Mutating a nanobody against a colicin D domain-containing protein

The target is a colicin D domain-containing protein from Actinomycetes, possibly one domain of it: MHAADFGVSGPYNKANGQAFIGAVERFMKSPGAIQVRGTFRGQDAIHYVDPDTGLHASFAANGPSVGEYLGGWKSGGDQLTYLLQQGKL

The starting nanobody, numbered sequentially along the chain: QVQLQESGGGLVQAGGSLRLSCAASERTFSDYTMGWFRQGPGKEREFAAAIVGRGGSAYYADSVKGRFTISRDNDKNTVYLQMNSLKPDDTAVYYCAAAPRNVLGTLNNPNDWAYWGQGTQVTVSS

This is the structural model for those sequences.
């Protein structure tokens, strides 16, 4: 339910799934995204975070799933603060 | 290489205000996350505030949120910490710190910050 946060609207289908992957990849490479090391629900993760918009995307940092997309959405308020300060989601 | 120099510390009564400045030397200042840490007597250096991102969004430790305001002036290569409603527990050496914007880390961990000033003492009397 977070594809719209990355600018992808409409029903779930193959085209929108590919657009979502592309949007996440473009975000990761954007100069607005900083890298934050931490955890995602207890799993070691690297978070890409735009601190001005709250948009983030998280990836497994190690282990057999390294590089796997774990999730992403637009955070605000206390969640974004916690992410930036402690690296935890 | 960035050199950071804090100023504006001193003695102030509880409830008072103080403004710290941190001047950065000869580098592109806007490429850095800038922040303030503090170290009270017998305590570890702790995160206080940071100004992050292209839009300059500010983040604060819970202990100072609502009382402290971080800002920066990229034309002057200077970051400021406005401290209001000061309490004796705010007594500390305050350090300015800088990190490249794209460096992996967290705001709270001093080891994730690349450059540090020498510190300025703030003492809040009751």
């Amino acid at each position: 339910m977070h594809a719209a946060d990355f600018g992808v609207s409409g029903p779930y289908n193959k085209a929108n799934g590919q657009a979502f992957i592309g949007a996440v990849e473009r975000f990761m490479k954007s100069p607005g995204a900083i890298q934050v090391r931490g955890t995602f629900r207890g799993q070691d993760a690297i978070h890409y975070v735009d601190p001005d918009t709250g948009l983030h995307a998280s990836f497994a940092a190690n282990g057999p799933s390294v590089g796997e997309y774990l999730g992403g959405w637009k955070s605000g308020g206390d969640q974004l603060t916690y992410l930036l300060q402690q690296g935890k989601l | 290489q960035v050199q950071l120099q804090e100023s504006g510390g001193g003695l102030v009564q509880a409830g008072g205000s103080l403004r710290l400045s941190c001047a950065a030397s000869e580098r592109t200042f806007s490429d850095y996350t800038m922040g303030w840490f503090r170290q009270g007597p017998g305590k570890e250096r702790e995160f206080a505030a940071a100004i992050v991102g292209r839009g300059g969004s500010a983040y604060y430790a819970d202990s100072v949120k609502g009382r402290f305001t971080i800002s920066r002036d990229n034309d002057k290569n200077t970051v400021y910490l406005q401290m209001n409603s000061l309490k004796p527990d705010d007594t500390a050496v305050y350090y300015c710190a800088a990190a490249p914007r794209n460096v992996l880390g967290t705001l709270n961990n001093p080891n994730d910050w690349a450059y540090w000033g020498q510190g300025t003492q703030v003492t809040v009397s009751s």

All structures here are predictions, and each outcome is computed from them rather than measured.

The first mutant carries T33I in CDR1 and N102D in CDR3, and the modelled interface improves greatly. The binder's Thr33 has no steady contact, whereas Ile33 packs against the target's Ile34, a natural hydrophobic pairing. Asn102 only grazes the target's Gln35, and Asp102 makes no lasting contact. The binder's Gly105 also switches its backbone hydrogen bond from the target's Gln35 to Arg37. Neither mutation can be credited alone, and both carry forward.

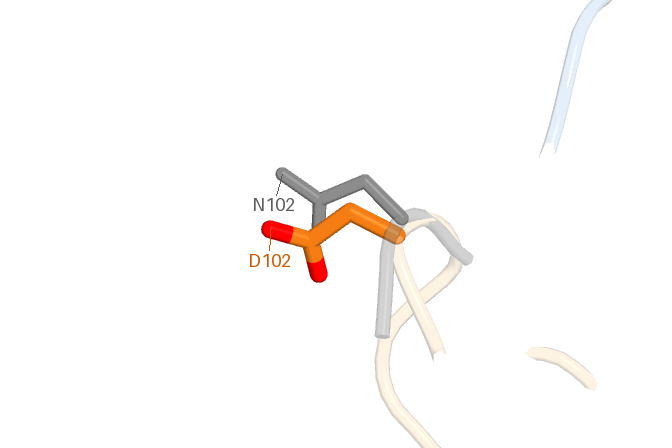
N102D, with the old side chain gray and the new one orange; target residues, blue in these close-ups, are too distant to be drawn here. Only one of the repeated predictions is pictured each time, with dashes for its possible hydrogen bonds; some don't hold up in repeat predictions, and the text doesn't count them.

With R54Y in CDR2 and N108T in CDR3, the modelled interface deteriorates sharply. Tyr54 packs on the target's Pro31 and Gly32 but lacks the arginine's hydrogen bond to the Pro31 backbone. Thr108 still hydrogen bonds to the target's Gln85, though the backbone-to-backbone bond made by Asn108 disappears, as does the bond from the binder's Thr106. Either mutation could be responsible, and neither is kept.

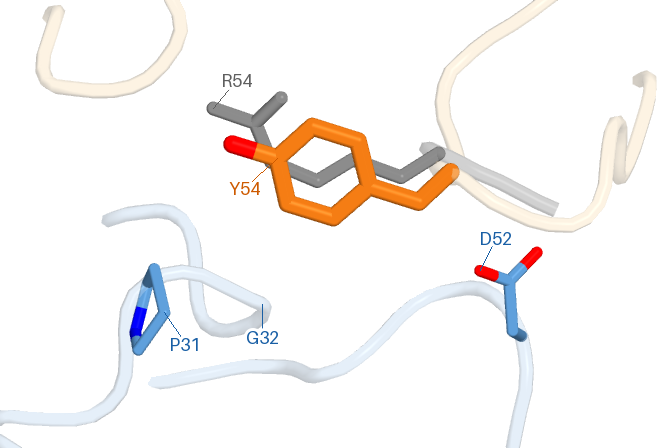
R54Y beside target residues Pro31, Gly32 and Asp52.

N108L alone also makes the modelled interface deteriorate greatly. Leu108 keeps the backbone-to-backbone bond and packs on the target's Gln85 and Gln86, but it has no amide to hydrogen bond with the Gln85 backbone. Extra packing appears to be a poor substitute at this helix end, so Asn108 stays.

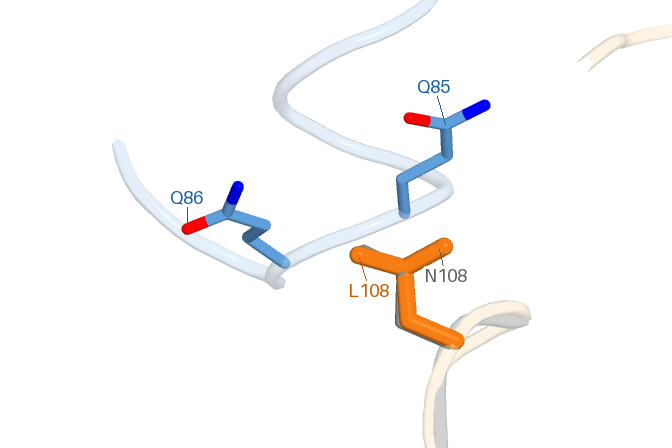
N108L beside target residues Gln85 and Gln86.

Next comes R54L, and the modelled interface improves. Leu54 gives up the hydrogen bond to the target's Pro31, packs on Pro31 and Gly32, and retains the backbone bond to Asp52. A nonpolar side chain plausibly suits this proline-glycine loop. Tyr54 makes the same contacts, which suggests that N108T contributes to the earlier decline. R54L joins the best design so far.

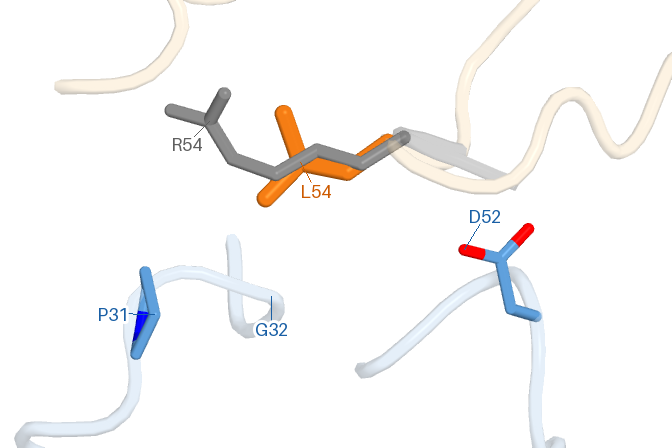
R54L with the target's Pro31, Gly32 and Asp52.

Y59S, in CDR2, leaves the modelled interface essentially unchanged. Tyr59 hydrogen bonds to the backbone of the target's Pro51 and packs on Pro51, Leu80, Thr81 and Leu84. Ser59 trades all this for a hydrogen bond to the target's Gln85. A residue rich in contacts can evidently be replaceable, though Tyr59 is retained.

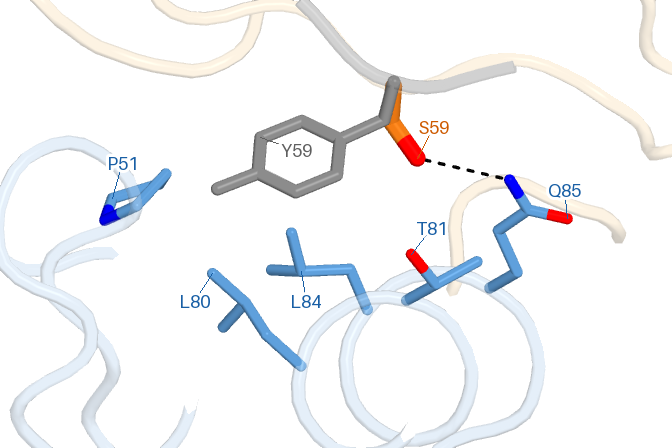
Y59S among target residues Pro51, Leu80, Thr81, Leu84 and Gln85.

When A99R and L104I enter CDR3 together, the modelled interface improves. Arg99 just brushes the target's Gln35, where Ala99 has no steady contact. Leu104 lies across the target's strand residues Gln35, Val36, Arg37 and Ile46, while Ile104 packs only on Gln35 and Arg37. The target's Arg37 also loses backbone hydrogen bonds with binder positions 104 and 105 and a salt bridge with the binder's Asp112. These contacts do not explain the gain. Both mutations carry forward.

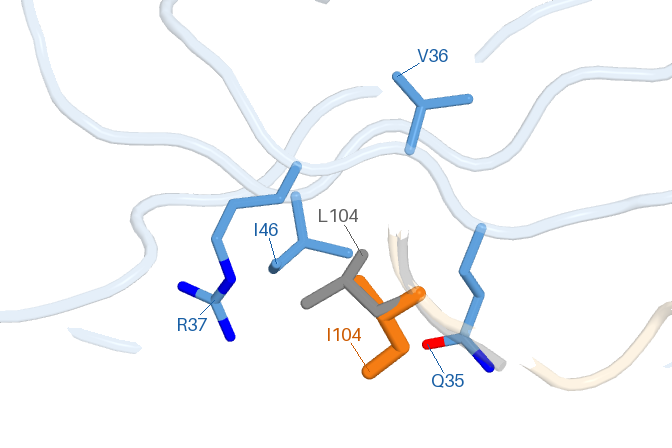
L104I against the target's Gln35, Val36, Arg37 and Ile46.

The modelled interface deteriorates with I104F. Phe104 packs on the same target residues as isoleucine, but the binder's Leu54 loses touch with the target's Gly32, and the Asn108 side chain loses its bond to the target's Gln85. The larger ring may shift how the nanobody sits. Ile104 remains.

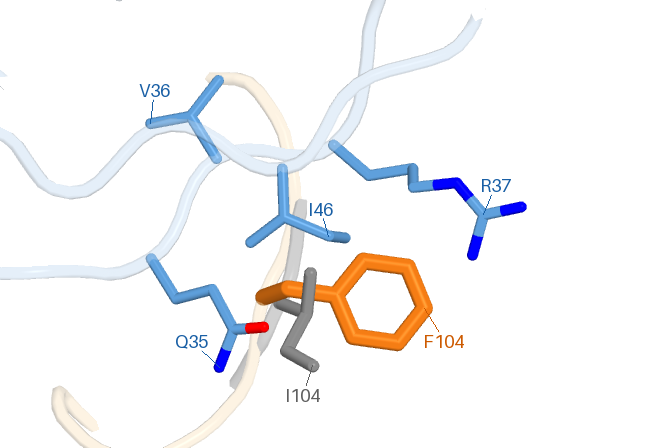
I104F against the target's Gln35, Val36, Arg37 and Ile46.

Pairing G53F in CDR2 with T106I in CDR3 brings a large deterioration of the modelled interface. Phe53 packs on the target's Ile34 and Pro51, but neighbouring Leu54 loses its hold on the target's Pro31 and Asp52. Ile106 still packs on the target's Gln85 and Gln86, yet lacks threonine's hydroxyl and the bond to the Gln85 backbone. The Asn108 side-chain bond goes too. Both ends of the interface are disturbed, and the pair is dropped.

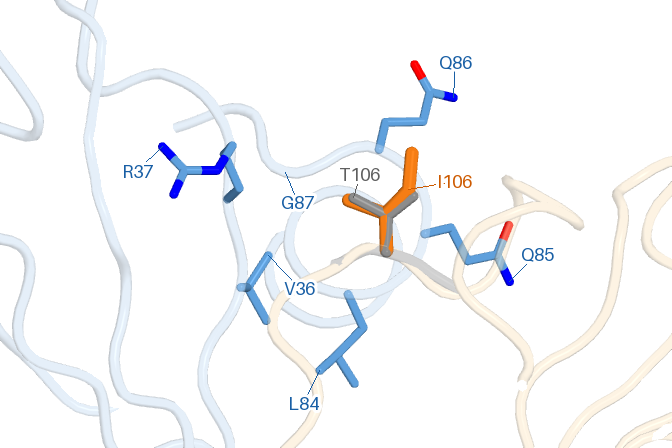
T106I near target residues including Leu84, Gln85, Gln86 and Gly87.

Under V52F, in CDR2, the modelled interface deteriorates. Val52 packs on the target's Pro51, and Phe52 reaches Ile34 as well. However, the binder's Leu54 loses its packing on the target's Gly32 and its backbone bond to Asp52. The added bulk probably displaces the loop, so valine stays.

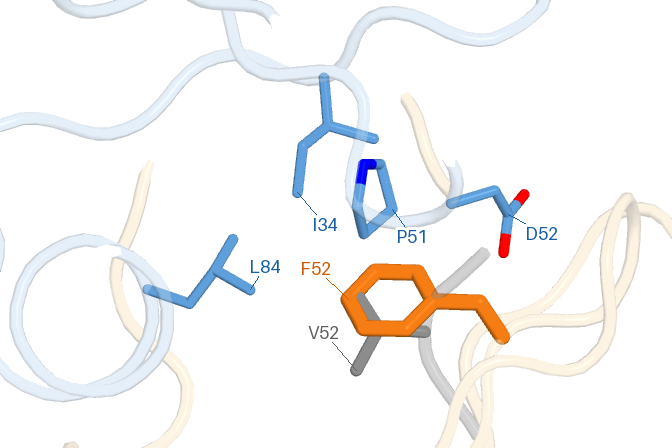
V52F with the target's Ile34, Pro51, Asp52 and Leu84.

The mutant with G53A and Y59L shows a steep deterioration of the modelled interface. Ala53 packs on the target's Pro51 and Asp52, which glycine only skims, while Leu59 keeps just the contacts with the target's Thr81 and Leu84. The binder's Leu54 and Ser57 lose backbone bonds to Asp52, and Ser57 its bond to Pro51. Since position 59 tolerates serine, crowding at 53 is the likelier cause, though it is not isolated. Neither mutation is kept.

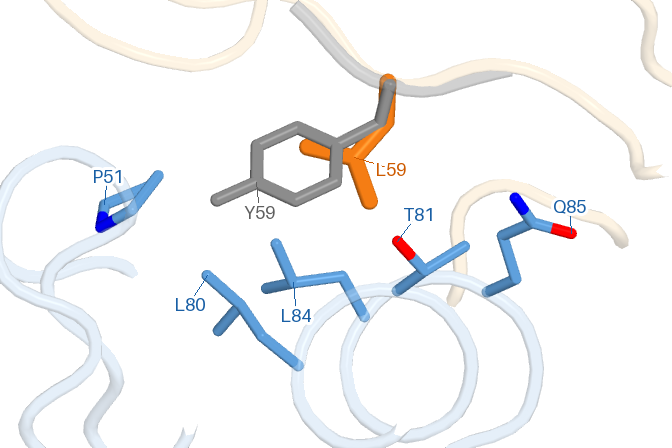
Y59L among target residues Pro51, Leu80, Thr81, Leu84 and Gln85.

G105L, in CDR3, causes the modelled interface to deteriorate greatly. Like Gly105 in the best design so far, Leu105 pairs its backbone with the target's Gln35. Next door, however, Thr106 loses all contact with the target's Gln85 and Gln86. A side chain here seems to pull the loop off the helix end, and glycine is retained.

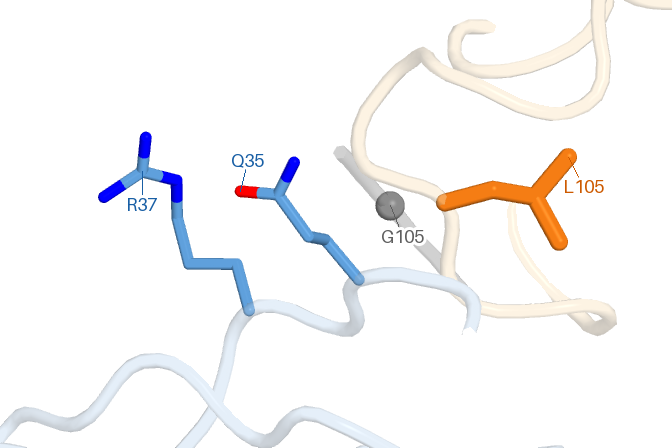
G105L beside the target's Gln35 and Arg37.

Combining I104L with L107I in CDR3, we see the modelled interface deteriorate. Leu104 regains packing on the target's Val36 and Ile46, and Ile107 reproduces the leucine's contacts with the target's Leu84 and Gln85. Yet the binder's Asn108 loses its backbone-to-backbone bond with Gln85. Branching close to the backbone at 107 might strain the loop, but the mutations cannot be separated. Both are set aside.

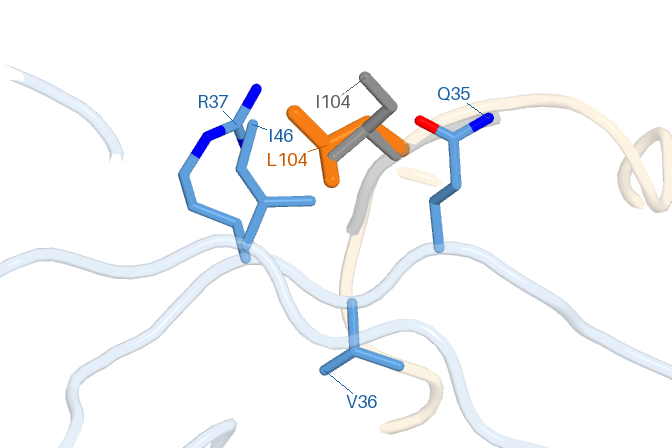
I104L against the target's Gln35, Val36, Arg37 and Ile46.

With V52I and N108V, the modelled interface deteriorates severely. Ile52 adds packing on the target's Leu84. Val108 still packs on the target's Gln85 but makes no hydrogen bond to it, and the binder's Thr106 loses its bond as well. The result from N108L points to the missing asparagine as the probable cause, and the pair is discarded.

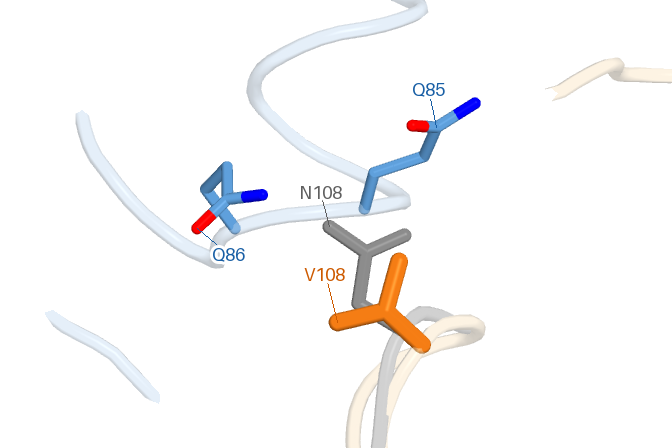
N108V beside target residues Gln85 and Gln86.

For Y59V with V103I, the modelled interface holds about steady. Val59 exchanges the tyrosine's contacts for packing on the target's Gln85, and Ile103 in CDR3, like valine, only brushes the target's Gln35. The Asn108 side-chain bond is lost, while the binder's Lys65 gains a salt bridge to the target's Asp78 and Gly105 a backbone bond to the target's Arg37. These changes may offset one another. The best design so far stands.

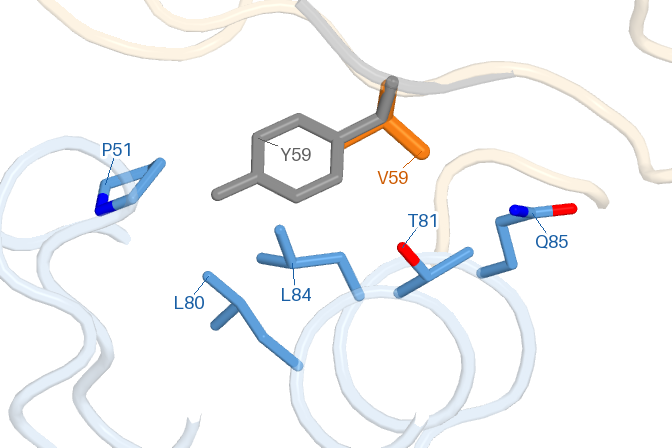
Y59V among target residues Pro51, Leu80, Thr81, Leu84 and Gln85.

G55R, in CDR2, makes little difference to the modelled interface. Arg55 preserves the backbone hydrogen bond to the target's Asp52 and packs against it, but no salt bridge forms despite the opposite charges. There seems to be room here without a reward for filling it, so Gly55 stays.

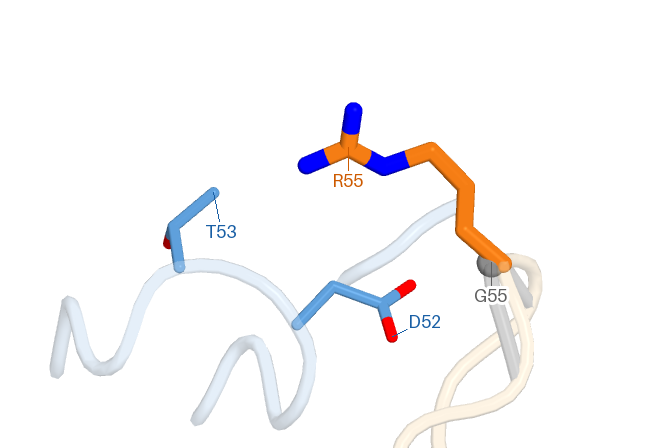
G55R beside the target's Asp52 and Thr53.

The mutation G105Y makes the modelled interface deteriorate sharply. Tyr105 keeps the backbone pairing with the target's Gln35 and adds packing on Ile34 and Val36. As with leucine, though, the binder's Thr106 loses its hydrogen bond to the target's Gln85, again suggesting that the loop needs glycine here. The mutation is not kept.

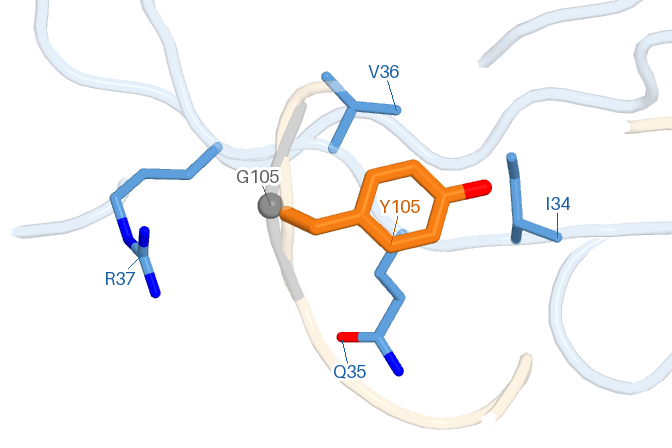
G105Y along the target's Ile34, Gln35, Val36 and Arg37.

The best design overall carries T33I, R54L, A99R, N102D and L104I. Its modelled interface is greatly improved over the start and is predicted with confidence. Its sequence is: QVQLQESGGGLVQAGGSLRLSCAASERTFSDYIMGWFRQGPGKEREFAAAIVGLGGSAYYADSVKGRFTISRDNDKNTVYLQMNSLKPDDTAVYYCAARPRDVIGTLNNPNDWAYWGQGTQVTVSS

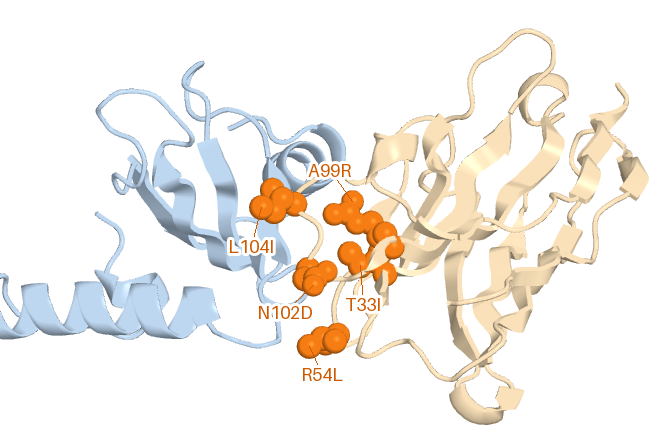
The final complex, with the target pale blue, the binder pale orange and the side chains that differ from the start as orange spheres.

The predictions favor a binder whose CDR3 bridges the target's strand at Gln35 and Arg37 and its helix end at Leu84 to Gln86. On the binder, that means isoleucine rather than phenylalanine at 104, glycine at 105, and Thr106, Leu107 and Asn108 hydrogen bonding to the helix backbone. The evidence is clearest for Gly105 and Asn108, since 106 and 107 change only alongside other mutations.

In CDR2, they favor a compact Val52 against the target's Pro51, probably glycine at 53, and a nonpolar Leu54 on the target's Pro31 and Gly32, with the loop's hydrogen bonds to the target's Asp52 intact. Binder position 55 accepts arginine, and 59 accepts serine or valine. Ile33, Arg99 and Asp102 arrive in favorable pairs, but their individual roles are unresolved. What to avoid is bulk at 52, 105 and probably 53, and hydrophobic replacements for Asn108, where added packing tends to come at the cost of hydrogen bonds to the target's backbone.